# Nanobody variants against a bacterial helix-hairpin-helix domain-containing protein

Target sequence: MKLSVVAPSDKHLAIRDFQRIPGVGRQIAEDLWALGYRSVEELRGQDPDSMYEKLCDQSHVIIDRCMLYVFRCAVYFASNSRHDPELLKWWRWKDRQKAANE

Starting nanobody, numbered sequentially along the chain: DVQLVESGGGLVQPGGSLRLSCAASGFTFSIYMMGWFRQAPGKEREFIGAISVFGDDAFYAVSVKGRFTISRDNSKNTLYLQMNSLRPEDTAVYYCAAISSFRFIPEELDYWGQGTLVTVSS

The predicted pose of the binder on its target:
Amino acid sequence: MKLSVVAPSDKHLAIRDFQRIPGVGRQIAEDLWALGYRSVEELRGQDPDSMYEKLCDQSHVIIDRCMLYVFRCAVYFASNSRHDPELLKWWRWKDRQKAANE
Amino acid sequence: DVQLVESGGGLVQPGGSLRLSCAASGFTFSIYMMGWFRQAPGKEREFIGAISVFGDDAFYAVSVKGRFTISRDNSKNTLYLQMNSLRPEDTAVYYCAAISSFRFIPEELDYWGQGTLVTVSS
Repeated sequence: MKLSVVAPSDKHLAIRDFQRIPGVGRQIAEDLWALGYRSVEELRGQDPDSMYEKLCDQSHVIIDRCMLYVFRCAVYFASNSRHDPELLKWWRWKDRQKAANE
Repeated sequence: DVQLVESGGGLVQPGGSLRLSCAASGFTFSIYMMGWFRQAPGKEREFIGAISVFGDDAFYAVSVKGRFTISRDNSKNTLYLQMNSLRPEDTAVYYCAAISSFRFIPEELDYWGQGTLVTVSS
């Protein structure tokens, strides 16, 4: 088995970086790390539905569908240099899959 | 200061109904998954059910499924538990709880209420 070359402080930095995303606290930052992401930049262009499905497949506990909405918001956050303040509210992504659907 | 305050407990006869409320303050209630637990004297705390952030999904322990209904009103920062067809074994202190991670892990809940006593007795 090959070990990751990620230094111990790199996870700590990634977790801190993820927490810049609206609605992402420590636990959700850990989820993003577990999904294989190492920075907010790496979320650019990712598919929130695939992220949510993978998280559910890896977990053996109930995961609220709101996690999908948080992932939609997170990808939007990472993919744009300027943000509509309403689209930084993860709960606005319940019925919205992309910013163009406003 | 975060507070979760349960109310609506009391004495009820078997077969009766009660509605419990949990008033939340000091945090953004509308972005938390909420749950109900109970603890009977001399027993471990028992999961009753949980409700999604938007209130459109609810999950129940087998012991209460079909008899209890969880709901929430995010505009009033209030969680509810409707208990129907009550039995003596439902006698317990009922607690509401909140978790921000959108996953139900009873050992990692963020906030707990003080509890309200429900007694089901003839």

Every structure and outcome here was computed, and none was measured.

Round 1. S101M replaced a CDR3 serine that had no steady contact with the target. The mutation was likely a setback, and the starting design remained the incumbent. No reliable binding pose emerged, and the serine's contacts offered no explanation.

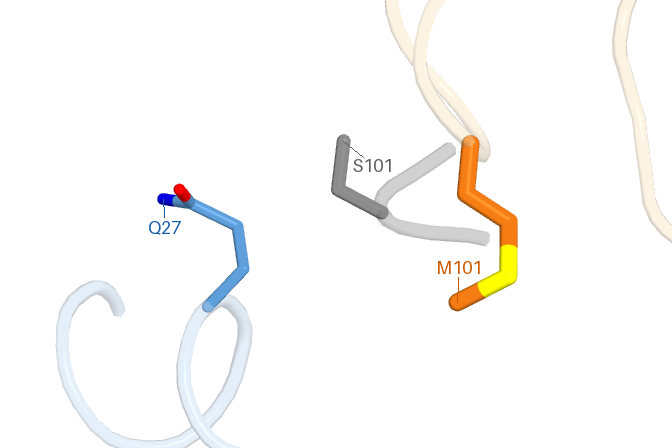
S101M beside target Gln27, with the old side chain gray, the new one orange and the target blue. Here and below, any dashes link polar atoms that lie close in one sampled model; the discussion ignores those that don't recur across predictions.

Round 2. F54Y, F102I and R103A came together. In CDR2, Phe54 had rested against target Cys66, Tyr69, Trp90 and Lys94. In CDR3, Phe102 had paired backbones with target Asp64 and touched Cys66, Met67 and Trp90, while binder Arg103 had formed a salt bridge with target Asp31. Relative to the incumbent, the set weakened the predicted association and was dropped. The variant could not be placed with confidence, and any of the three changes could have been responsible.

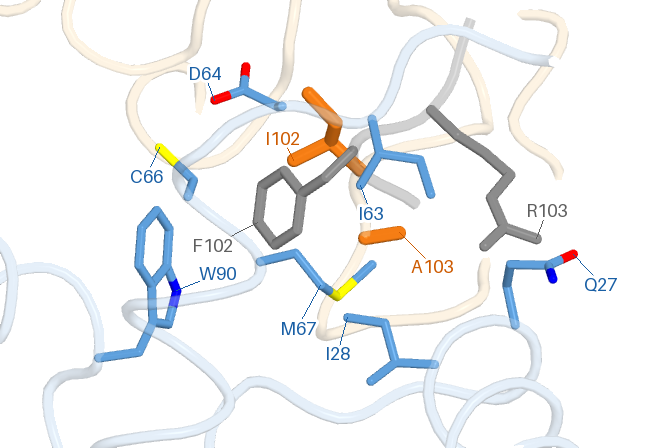
F102I and R103A on the earlier pose, near target Gln27, Asp64, Met67 and Trp90.

Round 3. D57G in CDR2 and I105S in CDR3 replaced residues without consistent target contacts. They yielded a binder predicted to grip more firmly, which became the incumbent. Gly57 made no steady contact and Ser105 grazed target Val61. Elsewhere, binder Arg103 reached target Ile63, and binder Val53 lost its backbone hydrogen bond to target Asp64. These shifts did not clearly explain the gain.

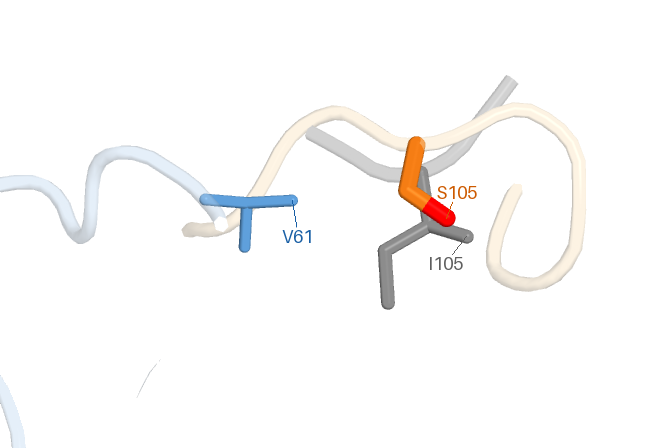
I105S beside target Val61.

Round 4. I31Y, S101W and R103K altered CDR1 and CDR3. Binder Ile31 had touched target Trp91, Ser101 now lay against target Gln27, and Arg103 had bridged to target Asp31. The combination was likely a large setback and was discarded. It gave no dependable pose. Lysine kept the charge, so its shorter reach or crowding by the new rings may have mattered.

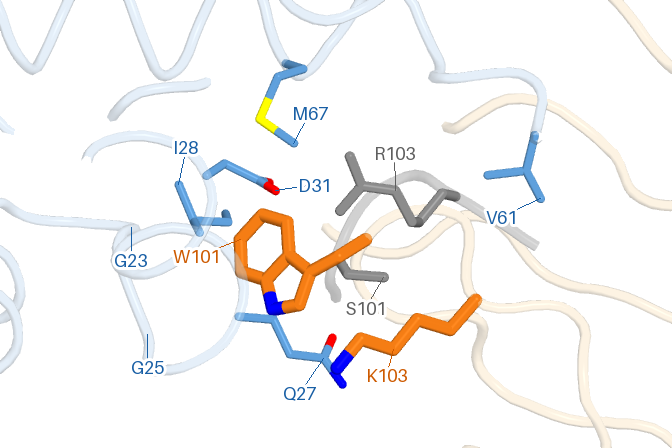
S101W and R103K on the earlier pose, near target Gln27, Ile28 and Asp31.

Round 5. F54L removed the binder ring lying against target Cys66, Tyr69 and Lys94. It weakened the modelled association, so Phe54 stayed. The new contacts were uncertain, but leucine probably covered this partly aromatic surface less well than a broad, flat ring.

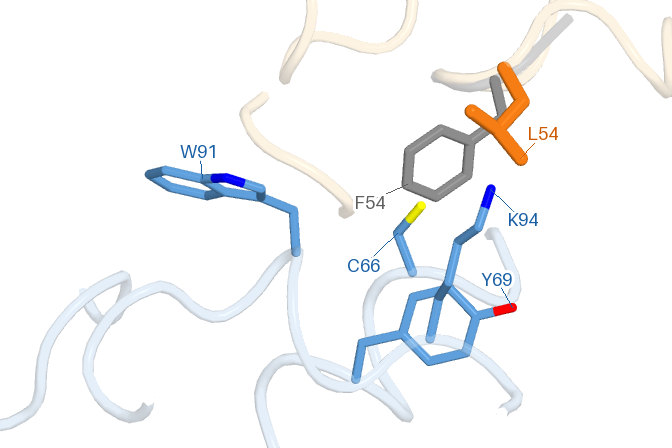
F54L on the earlier pose, with target Cys66, Tyr69, Trp91 and Lys94.

Round 6. F102N replaced the binder ring nestled among target Ile28, Cys66, Met67, Val70 and Trp90. The resulting binder was expected to hold the target more firmly and became the incumbent. Asn102 kept the backbone pairing with target Asp64 but packed only against Met67. Binder Ser52 gained a hydrogen bond to the backbone of target Arg65, Val53 regained its bond to target Asp64, and framework Phe47 met target Ile62. Binder Ile31 and Val53 lost touch with target Trp91 and Trp90, respectively. The smaller residue may have let the nanobody settle differently, trading hydrophobic contact for hydrogen bonds.

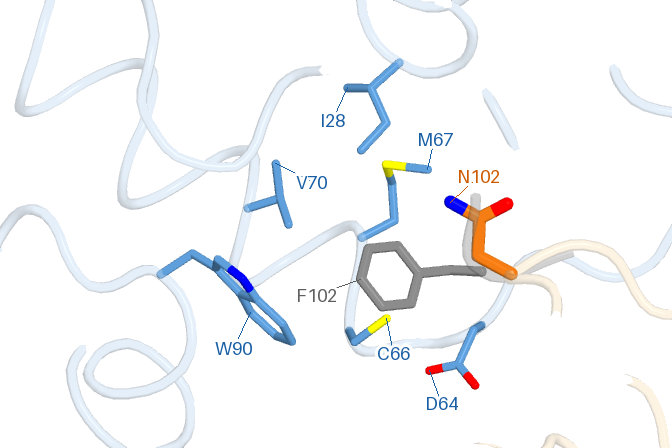
F102N among target Ile28, Asp64, Cys66, Met67, Val70 and Trp90.

Round 7. R103Y removed the binder arginine that paired with target Asp31 and lay along Val61 and Ile63. It was likely a major setback, and the incumbent stood. No trustworthy pose resulted. In this background, tyrosine apparently did not make up for the lost salt bridge.

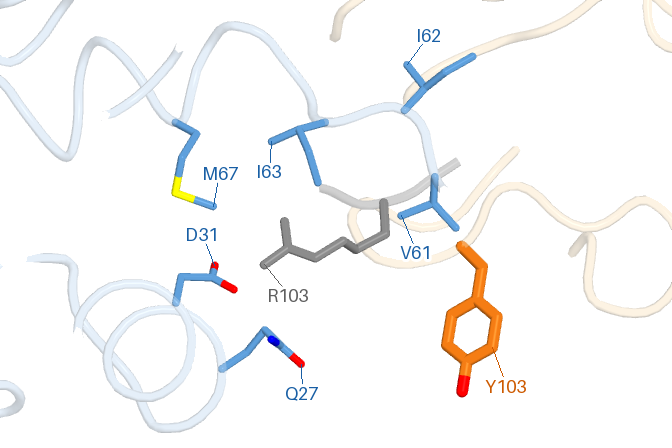
R103Y on the earlier pose, near target Asp31, Val61 and Ile63.

Round 8. V53D, F59L and R103L changed binder residues that had contacted target Asp64, Ile62 and Asp31, respectively. Together they greatly weakened the predicted association and were dropped. The pose was unresolved. Repulsion between the new aspartate and target Asp64 was plausible, as were losses from removing the ring and the salt bridge.

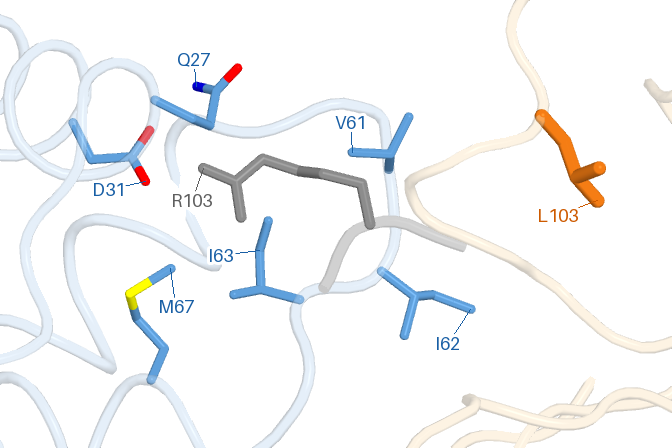
R103L on the earlier pose, near target Asp31, Val61 and Ile63.

Round 9. M33H in CDR1 and V53R in CDR2 replaced two side chains resting on target Asp64. The pair yielded a binder predicted to grip far less firmly, and it was set aside. Without a credible pose, the effect of exchanging flexible methionine for a polar ring could not be separated from that of adding arginine.

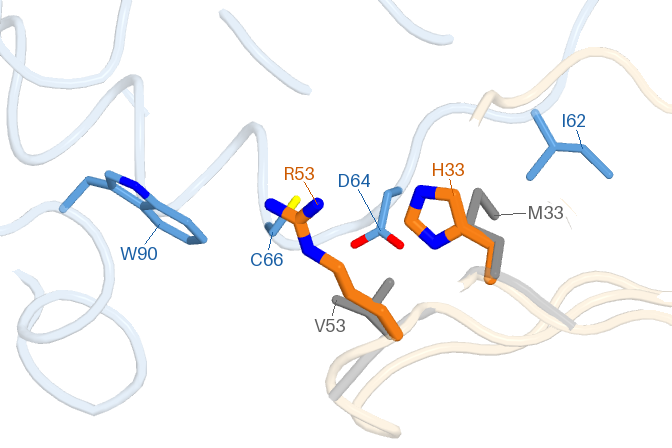
M33H and V53R on the earlier pose, with target Ile62, Asp64, Cys66 and Trp90.

Round 10. S52H and F59N removed the CDR2 serine bonded to the backbone of target Arg65 and the ring covering target Ile62. This was likely a severe setback, and neither was kept. No clear binding mode emerged. Histidine may have been too bulky for the serine's place, or asparagine too polar for an isoleucine partner.

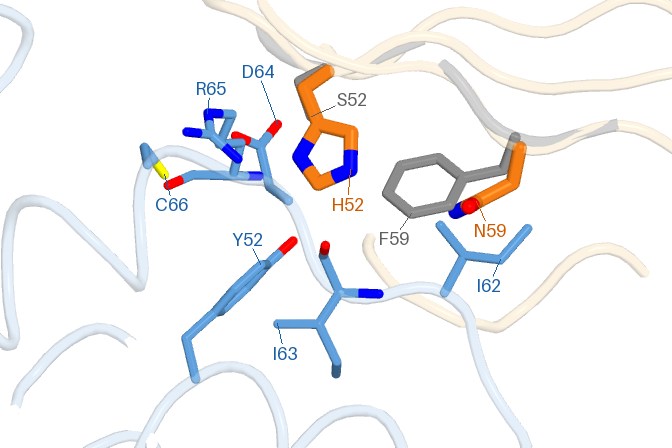
S52H and F59N on the earlier pose, near target Ile62, Asp64 and Arg65.

Round 11. V53R alone replaced the binder valine that touched target Asp64 and donated or accepted a backbone hydrogen bond there. It greatly strengthened the predicted association and was carried forward. Arg53 preserved those contacts, added a salt bridge to target Asp64 and reached Cys66. Charge pairing probably drove the gain, which pointed to M33H, alone or alongside the arginine, as the trouble in round 9.

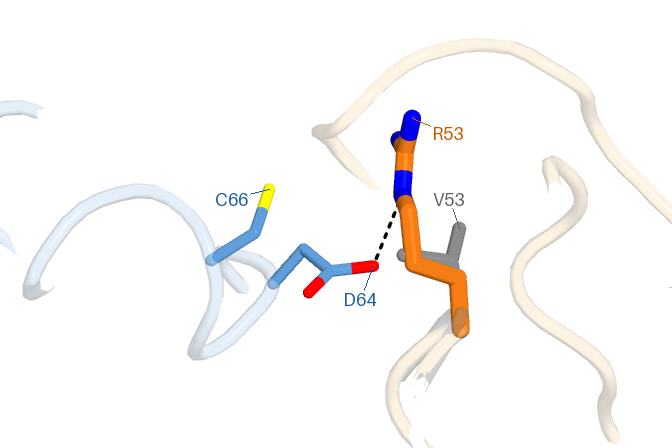
V53R with target Asp64 and Cys66.

Round 12. F59R and F104L replaced two binder rings lying against target Ile62, with which Phe104 also paired backbones. The variant was computed to grip far less firmly and was rejected. Its placement was uncertain, though thinning the hydrophobic cover around that isoleucine and bringing a charge near it were plausible costs.

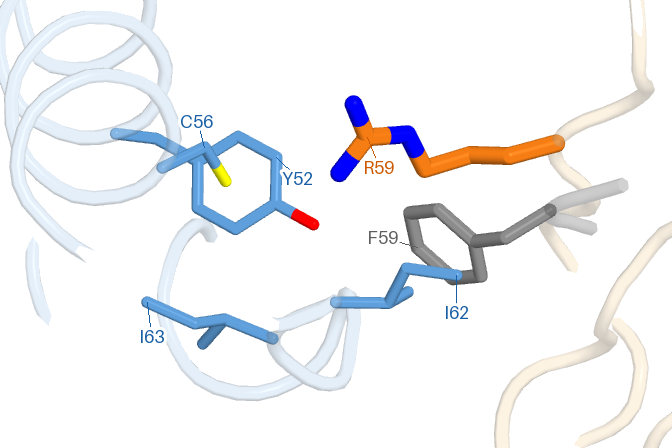
F59R with target Tyr52, Cys56, Ile62 and Ile63.

Round 13. A50M and G57Q enlarged two CDR2 residues that had only brushed target Ile62 and Arg65, respectively. They were likely a large setback, leaving the incumbent unchanged. No convincing pose was found. Either site may have lacked room, or the loop may have benefited from glycine's flexibility.

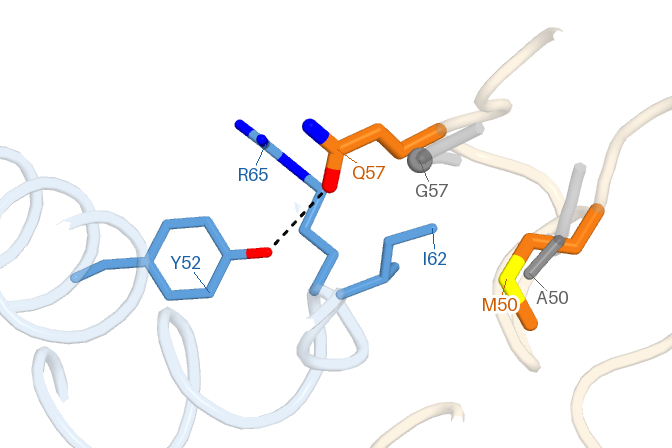
G57Q and A50M with target Tyr52, Ile62 and Arg65.

Round 14. N102F, R103Y and S105I restored two starting CDR3 residues and revisited the tyrosine. Asn102 had contacted target Asp64 and Met67, Arg103 had bridged to target Asp31, and Ser105 had skimmed target Val61. The set strengthened the modelled association and became the incumbent. Phe102 regained its hydrophobic contacts, while Ile105 stayed peripheral. Tyr103 hydrogen-bonded to target Asp31 and lay against Gln27, Val61, Ile63 and Met67, and binder Phe54 picked up target Cys66. Given rounds 6 and 7, the adjacent rings may have supported each other around target Met67, although binder Arg53 or Ile105 could also have changed the context.

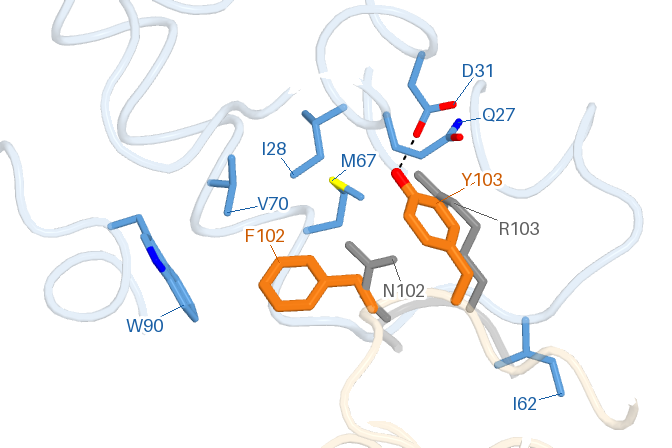
R103Y and N102F among target Ile28, Asp31, Met67, Val70 and Trp90.

Round 15. A58T changed a CDR2 alanine with no lasting target contact. It yielded a binder predicted to grip about as firmly, so the incumbent was retained. Threonine made no steady contact either, which probably explained the indifference.

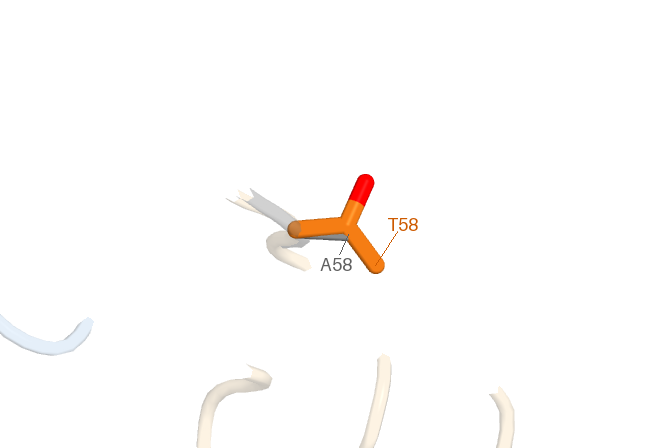
A58T, with no target residue close enough to draw.

Round 16. R53S, D56E and F104I were combined. Binder Arg53 had bridged to target Asp64, Asp56 had touched target Arg65 and hydrogen-bonded to target Tyr69, and Phe104 had held target Ile62. The set was likely a major setback and was dropped. With no reliable pose, the lost salt bridge, the longer acid and the missing ring all remained possible causes.

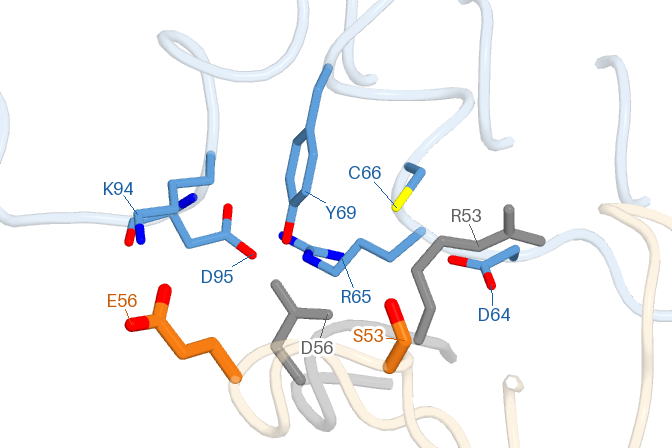
D56E and R53S near target Asp64, Arg65 and Tyr69.

The best design came from round 14. It differed from the start by V53R, D57G and R103Y and was predicted to bind far better.

Final sequence: DVQLVESGGGLVQPGGSLRLSCAASGFTFSIYMMGWFRQAPGKEREFIGAISRFGDGAFYAVSVKGRFTISRDNSKNTLYLQMNSLRPEDTAVYYCAAISSFYFIPEELDYWGQGTLVTVSS

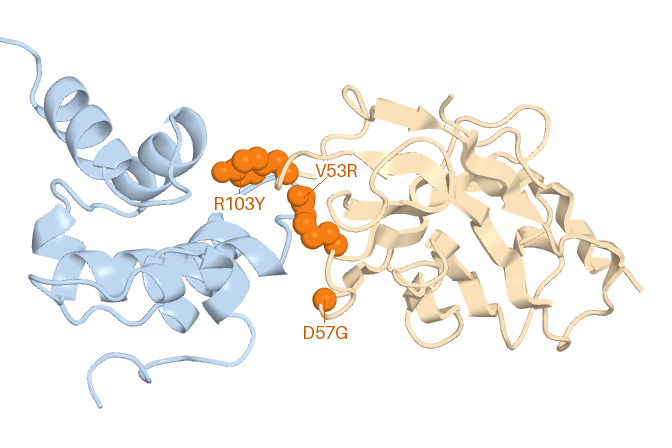
The final complex, with the target pale blue, the binder pale orange and side chains that differ from the start as orange spheres.

The predictions favored a binder built around the target stretch from Val61 to Met67, with binder positions 102 and 104 pairing backbones with target Asp64 and Ile62. The clearest single preference was arginine at binder position 53, opposite target Asp64. The best model also surrounded target Ile62 with binder Phe47, Phe59 and Phe104, and laid binder Phe54 against target Tyr69 and the nearby tryptophans. At binder position 103, the favored residues combined packing with a polar bond to target Asp31: arginine served beside either Asn102 or Phe102, whereas tyrosine succeeded only in the design carrying Phe102, Arg53 and Ile105.

The predictions disfavored leucine at binder position 54 and bulk at 101. They also supported keeping binder Met33, the hydrogen-bonding Ser52 and Asp56, small residues at 50 and 57, and the rings at 59 and 104, while avoiding an acid at 53, although that evidence came only from combined mutations.